# Designing a minibinder against a bacterial DUF1232 domain-containing protein

Target sequence: MKSRKDNGITRKQARAIVTRDARQVTEQDVENVLNKSEELRRRFETGGPLGKFVDDFKLLFAVVRDYRHGRYRKIPFWTIAAIVAGFLYVLNPFDLIPDFIPLVGQIDDAAVVAACLLMVRQDLHRYKKWKIENQD

Starting binder: SNMTVAEIRRAVRALERSPEPSDEVAVDLVLIAVEVGERDGFPDELMEAHERLLRVMARHRIISAEVAARKPRRMRRRREEWERRRAAQ

Modelled complex:
Amino acid sequence: MKSRKDNGITRKQARAIVTRDARQVTEQDVENVLNKSEELRRRFETGGPLGKFVDDFKLLFAVVRDYRHGRYRKIPFWTIAAIVAGFLYVLNPFDLIPDFIPLVGQIDDAAVVAACLLMVRQDLHRYKKWKIENQD
Amino acid sequence: SNMTVAEIRRAVRALERSPEPSDEVAVDLVLIAVEVGERDGFPDELMEAHERLLRVMARHRIISAEVAARKPRRMRRRREEWERRRAAQ
């Protein structure tokens, strides 16, 4: 249960998690996230706790896919890593380490997604312009 | 996006009247227009709004004149494809 007094701390913690985990993201992690598209889509389904981010999810997933496939490389790997870190958190990457389940569940998935979006906002805008200019 | 064609038209009109239209708003609105078309169809009102939006964006150098000239043909192709899918049902 979250209180209103902890919202600022939660956002700060969410950004710290993304930043820390982004440092560990590899090209293999990028590929692994792209292979879990249906699992991610279900987490962002309309009506679920992340449903308000469904359009954001589509955009974030698209830029990672265009990066991995070589279509769009005018983006820092750090930005891709931040997005992938956010997706890995939503997928619950610590399910192989059950002892950490209570600790992992302390930060709301929505807070992590919101933090990712704020961190990558300018790069996403550049990507949107590229989509308009280069895609059908 | 849950925008309607009428809301898109109003937003385009607002951008046309602005001396400095928001780059971010204009870019988002292009993508929304495509999304709404793919979801609900491409009535003439949407096609016109899309073309006007591209002209505003080119006038303010948000996109190149070349892109603005090319994209209406792409949008008409999307409408044709959408109509074929409906007819196949």

All structures and outcomes here are model predictions, and none has been tested by experiment.

## L31→N and E35→G

In helix 2 of the starting binder, our first reference, L31 rests against target K128 and I132, while E35 sits near the like-charged target D55. The predicted result of L31→N with E35→G is a setback, so the reference stays. N31 only grazes its partners, and G35 makes no lasting contact. Lost hydrophobic packing or glycine's tendency to loosen helices could be responsible.

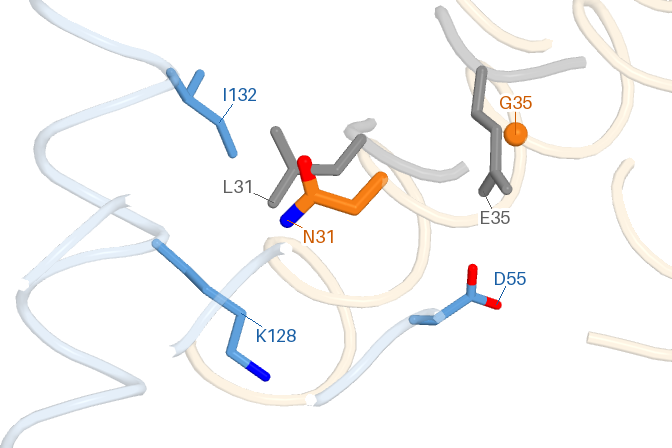
L31→N and E35→G beside target D55, K128 and I132, with old side chains gray, new ones orange and target residues blue. Here and below, any dashes link polar atoms that lie close in one sampled model; the text follows the consensus of the predictions, so the two can differ.

## D23→L and D28→E

Also in helix 2, binder D23 hydrogen-bonds to target H125 and forms a salt bridge with K129, while binder D28 pairs with target K128. For this binder, D23→L with D28→E is predicted to hinder binding severely, and both are dropped. No reliable bound arrangement emerges. E28 keeps its charge, so suspicion falls on leucine, which can make neither of D23's polar interactions.

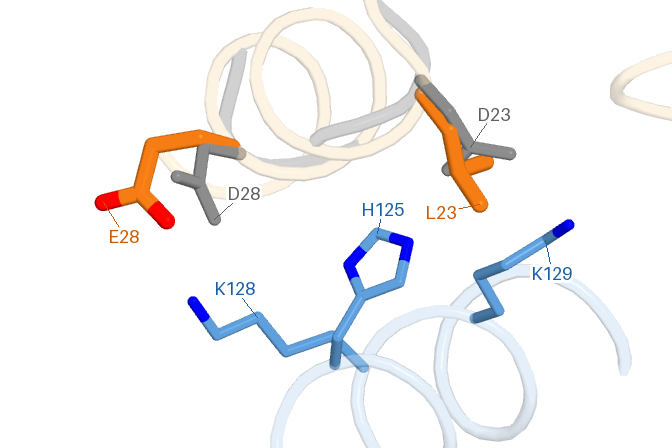
D23→L and D28→E overlaid on the reference pose, near target H125, K128 and K129.

## D23→I and E35→K

This variant replaces the binder's partner for target H125 and K129 with isoleucine, and reverses the charge facing target D55. All told, it is predicted to bind far more weakly and is discarded. Its position on the target is uncertain. Any attraction between K35 and D55 apparently cannot make up for losing the acid at 23.

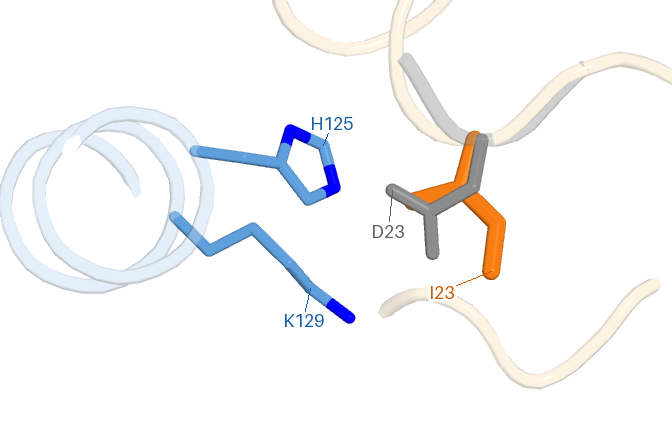
D23→I overlaid on the reference pose, near target H125 and K129.

## V27→I and V30→L

Binder V27 nestles among target H125, K128, K129 and I132, and binder V30 also touches I132. Enlarging both makes no appreciable difference to predicted complex formation, so the valines stay. I27 keeps its partners except H125, and L30 still meets I132. Elsewhere, binder I62 loses its backbone hydrogen bond to target K129, and binder R74 its packing against target D136. Extra bulk seems tolerated but unrewarded.

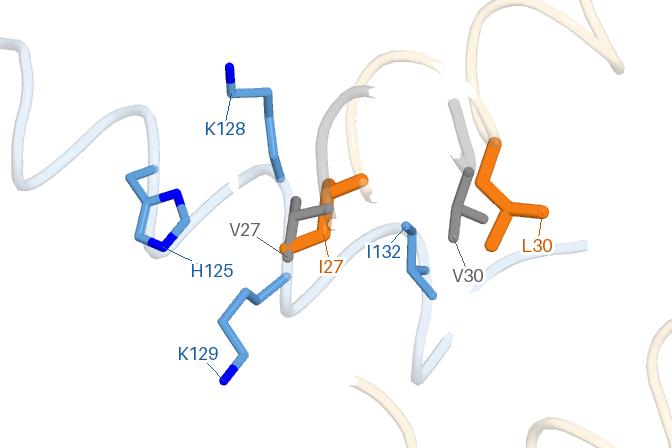
V27→I and V30→L with target H125, K128, K129 and I132.

## S1→H and R78→E

Binder S1, in the N-terminal loop, hydrogen-bonds through its backbone to target D55, and R78 in helix 4 bonds to the backbone of target D136. With S1→H and R78→E, the binder is expected to bind less avidly than the reference, which stands. The model cannot place it with confidence. A new acid may be unwelcome near D136, the target's negatively charged C-terminus, though H1 could also contribute.

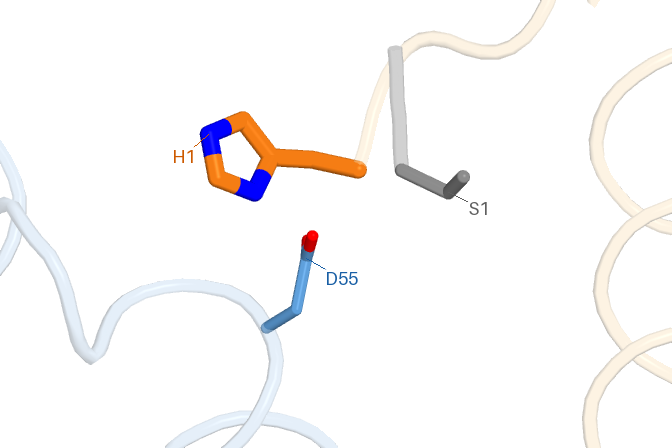
S1→H beside target D55.

## D23→E and E35→D

Both mutations preserve charge, lengthening the binder acid that holds target H125 and K129 and shortening the one near target D55. In summary, the pair is a predicted improvement and becomes the reference. E23 retains the hydrogen bond and salt bridge and now also lies against both partners, while D35 has no persistent contact in this model. Closer packing, reduced repulsion or both may explain the gain.

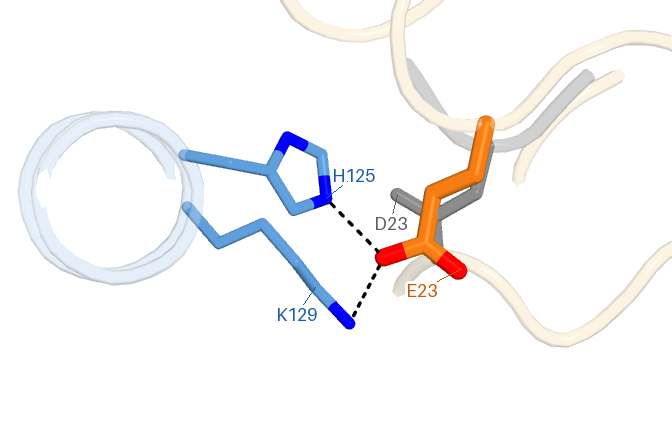
D23→E with target H125 and K129.

## V27→E and R74→D

Binder V27 sits among target H125, K128, K129 and I132, while R74 in helix 4 forms a salt bridge with target D136. For this binder, making both acidic greatly hinders predicted binding, and the variant is rejected.

E27 pairs with target K129 and still touches I132, and binder L31 reaches target K131. However, binder E23 loses its hydrogen bond to H125 and its packing against K129, and binder E24 loses a salt bridge with target R121. D74 sets acid against acid at D136. The new salt bridge probably costs more than it brings, with repulsion adding to the damage.

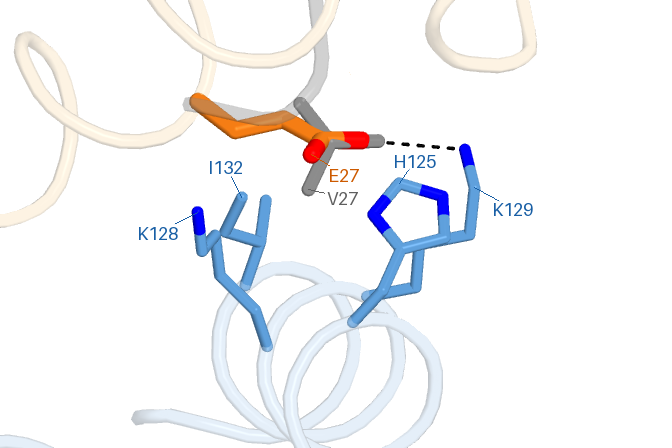
V27→E among target H125, K128, K129 and I132.

## E24→D and R74→Y

In the reference, binder E24 in helix 2 pairs with target R121, and binder R74 with target D136. All told, this variant is predicted to bind about equally well and is not adopted. D24 hydrogen-bonds to target H125 instead, and Y74 lies against target Q135 and D136. Those contacts may offset the lost salt bridges, suggesting neither is essential.

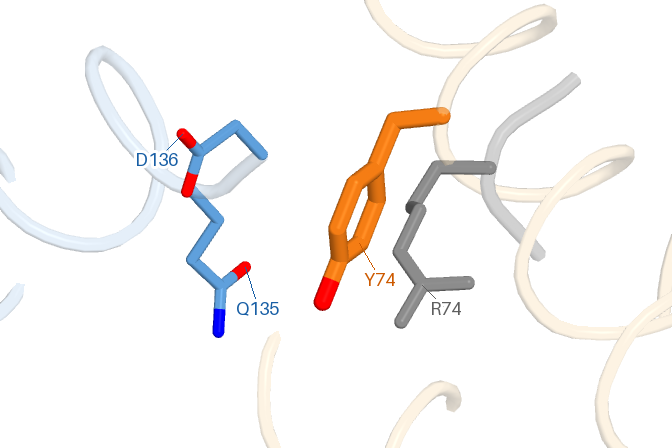
R74→Y beside target Q135 and D136.

## V67→A and K71→Q

In helix 4, binder V67 touches target E133, and binder K71 hydrogen-bonds to the backbone of target I132 and Q135. The computed consequence of V67→A with K71→Q is a gain, making this the new reference.

A67 still touches E133, and Q71 keeps the backbone bonds while leaning on I132. Binder S64, in a loop, now hydrogen-bonds to E133 through backbone and side chain. Binder R74 gains contact with target Q135 but loses its D136 salt bridge. The smaller alanine may let the loop approach, though neither mutation is tested alone.

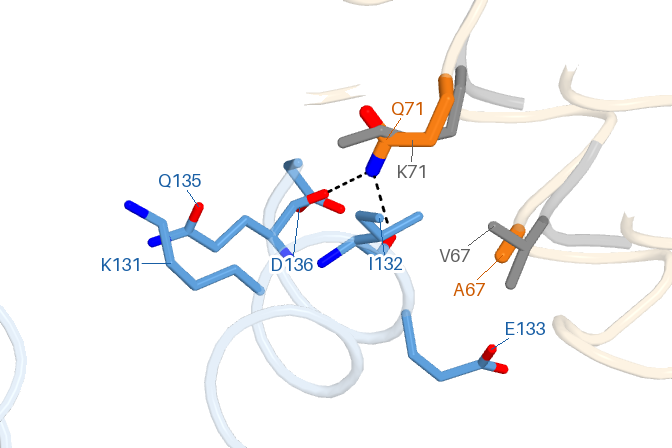
K71→Q and V67→A near target I132, E133 and Q135.

## E23→V and V30→A

Binder E23 holds target H125 and K129, while binder V30 touches target I132. With E23→V and V30→A, the modelled binder should bind far less avidly than the reference, which is retained. No dependable pose is found. Losing the acid again seems the likeliest cause, although trimming V30 may also remove useful packing.

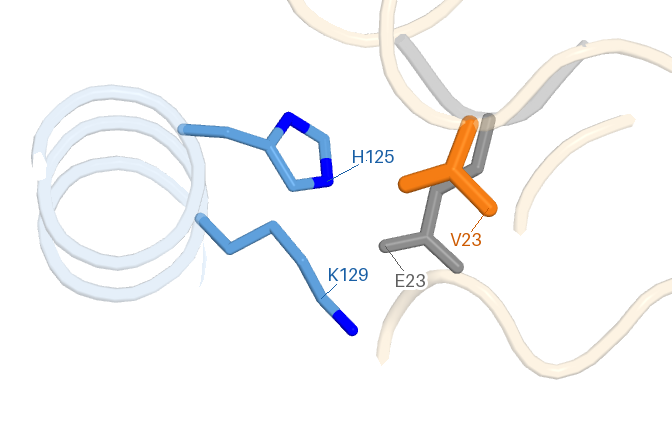
E23→V overlaid on the reference pose, near target H125 and K129.

## A67→R and Q71→M

Binder A67 touches target E133, and binder Q71 bonds to the backbone of target I132 and Q135. In summary, A67→R with Q71→M is a large predicted setback and is left behind. R67 gains a salt bridge with E133, but binder S64 loses its bonds there. M71 touches I132 without hydrogen bonding. New contacts from binder L31 to I132 and R74 to the E133 backbone apparently cannot replace the lost polar network.

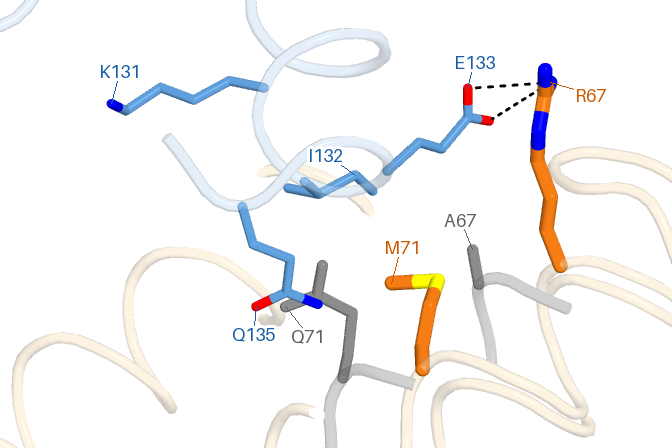
Q71→M and A67→R near target I132, E133 and Q135.

## R70→Y and Q71→L

Binder R70, in helix 4, hydrogen-bonds to the backbone of target I132, E133 and Q135 and forms a salt bridge with D136. Neighbouring Q71 shares the I132 and Q135 backbone. For this binder, replacing both is predicted to hinder binding badly, so neither mutation is kept.

The binder shifts: Y70 scarcely reaches E133, L71 merely rests on I132, and S64 releases E133. Where a helix ends, backbone carbonyls lack their usual partners, and the original side chains probably supply the donors this target needs.

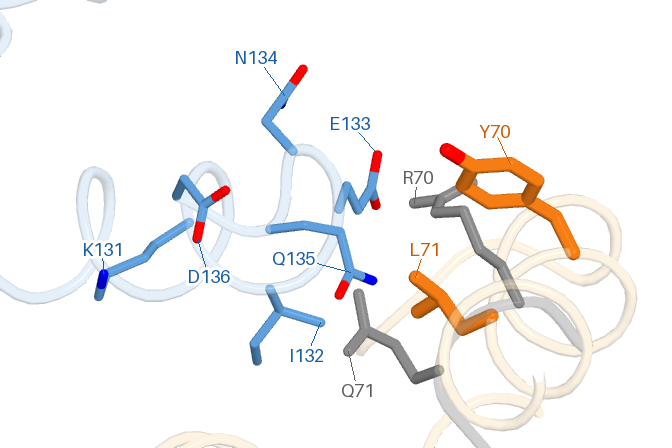
R70→Y and Q71→L along target I132 to D136.

## E23→K and R70→L

These mutations alter the binder acid holding target H125 and K129 and the arginine gripping the target's C-terminal stretch. All told, the variant is predicted to bind much more weakly and is set aside. The model settles on no convincing complex. K23 would likely repel K129, and leucine's side chain cannot donate hydrogen bonds, so either could be to blame.

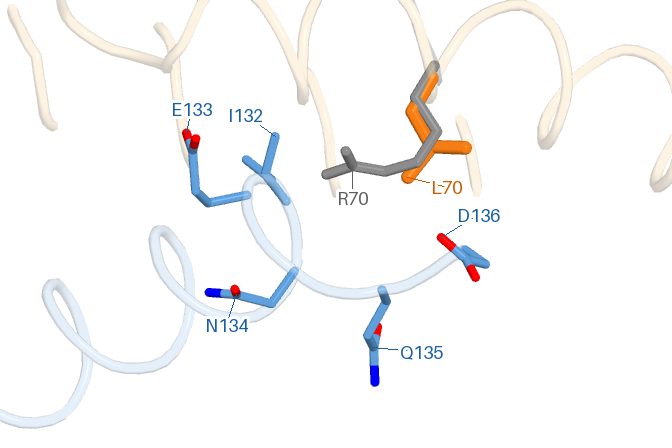
R70→L overlaid on the reference pose, along target I132 to D136.

## Q71→N and R78→A

Binder Q71 touches target I132 and bonds to the I132 and Q135 backbone, while binder R78 now has no stable contact. Shortening both leaves predicted complex formation essentially unchanged, and the reference stays. N71 keeps only the bond to I132, and A78 contacts nothing consistently. Compared with methionine and leucine, this suggests that a hydrogen-bond donor at 71 matters more than length.

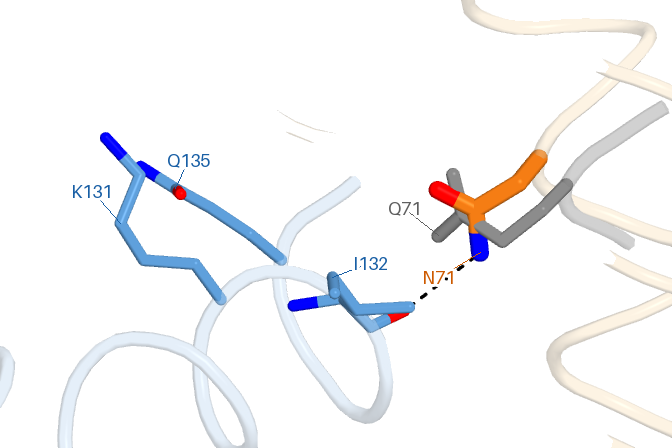
Q71→N near target K131, I132 and Q135.

## E23→Y and R74→S

Binder E23 engages target H125 and K129, while binder R74 lies along target Q135 and D136, bonding to the latter's backbone. The binder with E23→Y and R74→S is expected to bind much less avidly than the reference and is discarded. Its placement is unreliable. Since position 74 has already tolerated tyrosine, the missing acid at 23 is the stronger suspect.

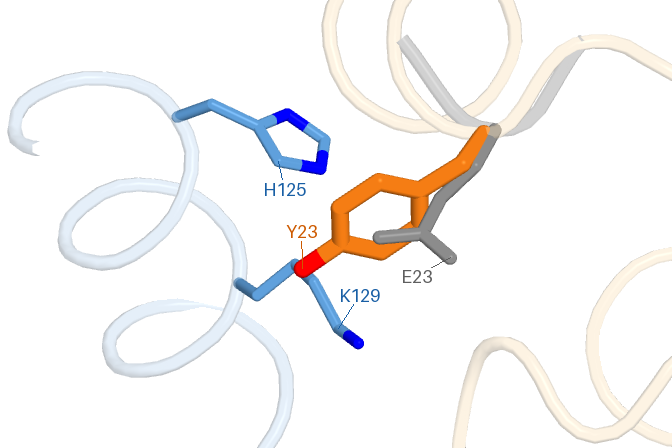
E23→Y overlaid on the reference pose, near target H125 and K129.

## E24→D and R77→E

Binder E24 pairs with target R121, and R77 in helix 4 bonds to the backbone of target D136. In summary, this pair is a predicted setback, so the reference holds. D24 again switches to target H125, E77 makes no lasting contact, and binder R74 slips off target Q135. D24 appeared earlier in a neutral variant, which points tentatively to the charge reversal near D136.

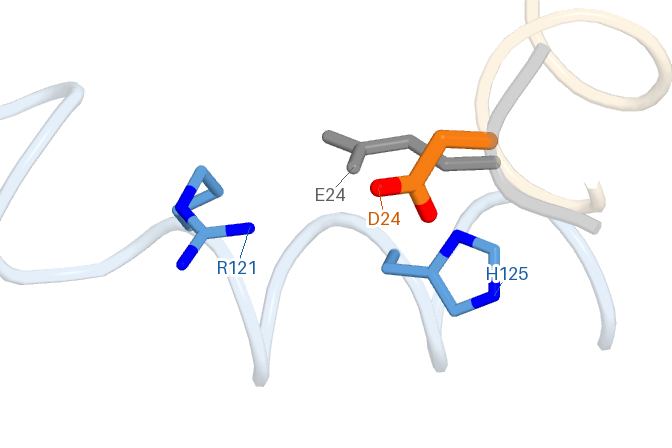
E24→D with target R121 and H125.

## E23→D and R74→N

This variant shortens the binder acid facing target H125 and K129 and replaces the arginine lying along target Q135 and D136. For this binder, the pair is about neutral for predicted binding and is not carried forward. D23 keeps the hydrogen bond and salt bridge, and binder E24 takes up packing against H125. N74 bonds to the Q135 backbone and touches D136. Charge at 23 evidently matters more than reach.

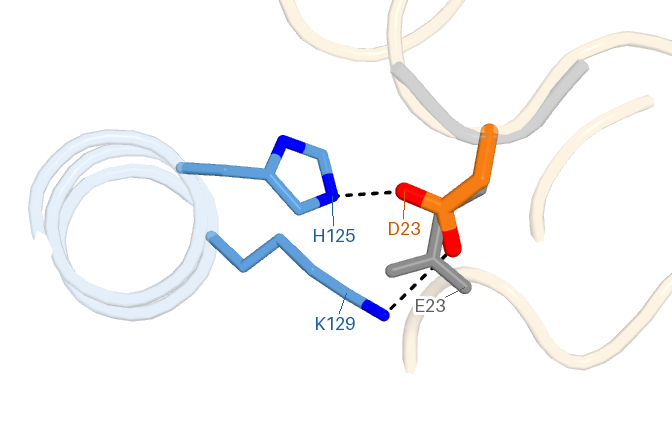
E23→D with target H125 and K129.

## L31→F and V34→G

In the reference's helix 2, L31 touches target K128, and V34 has no persistent target contact. All told, the L31→F, V34→G variant is predicted to bind more strongly and becomes the reference. F31 spreads across target K128, K131 and I132, plausibly covering more of the isoleucine and the lysines' hydrocarbon stems. G34 makes no lasting contact, so the contacts leave its contribution unexplained.

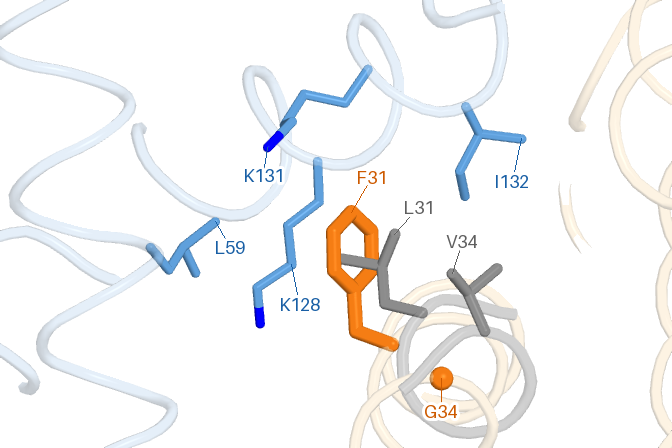
L31→F and V34→G near target L59, K128, K131 and I132.

## The final design

The best design carries D23→E, L31→F, V34→G, E35→D, V67→A and K71→Q. It has a confidently modelled interface and is predicted to bind far better than the starting binder.

Final sequence: SNMTVAEIRRAVRALERSPEPSEEVAVDLVFIAGDVGERDGFPDELMEAHERLLRVMARHRIISAEAAARQPRRMRRRREEWERRRAAQ

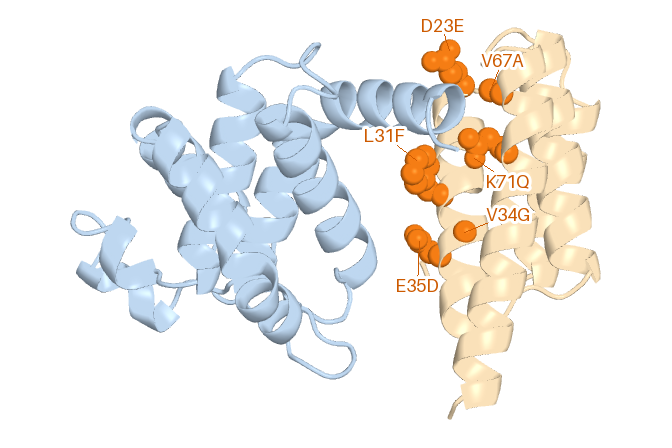
The final complex, with the target pale blue, the binder pale orange and side chains that differ from the start as orange spheres.

## What this target wants from a binder

Along binder helix 2, the predictions favor an acid at 23 facing target H125 and K129. Glutamate and aspartate both serve, whereas every variant lacking them fares far worse. Binder E24 and D28 add salt bridges to target R121 and K128. Between these charges and target I132, the models favor nonpolar side chains: valine suffices at 27 and 30, and phenylalanine suits 31. Aspartate at 35 is retained, although it ends up close to target D55.

Along binder helix 4, the predictions favor hydrogen-bond donors for the backbone of target I132 to D136, especially arginine at 70 and an amide at 71, supported by R77. A small residue at 67 appears to leave room for binder S64 to engage target E133. Position 74 accepts arginine, tyrosine or asparagine.

The models argue against acids at binder 74, 77 or 78, hydrophobic replacements at 70 and 71, and new salt bridges that displace existing hydrogen bonds. Because mutations come in pairs throughout, these preferences for individual positions remain inferences.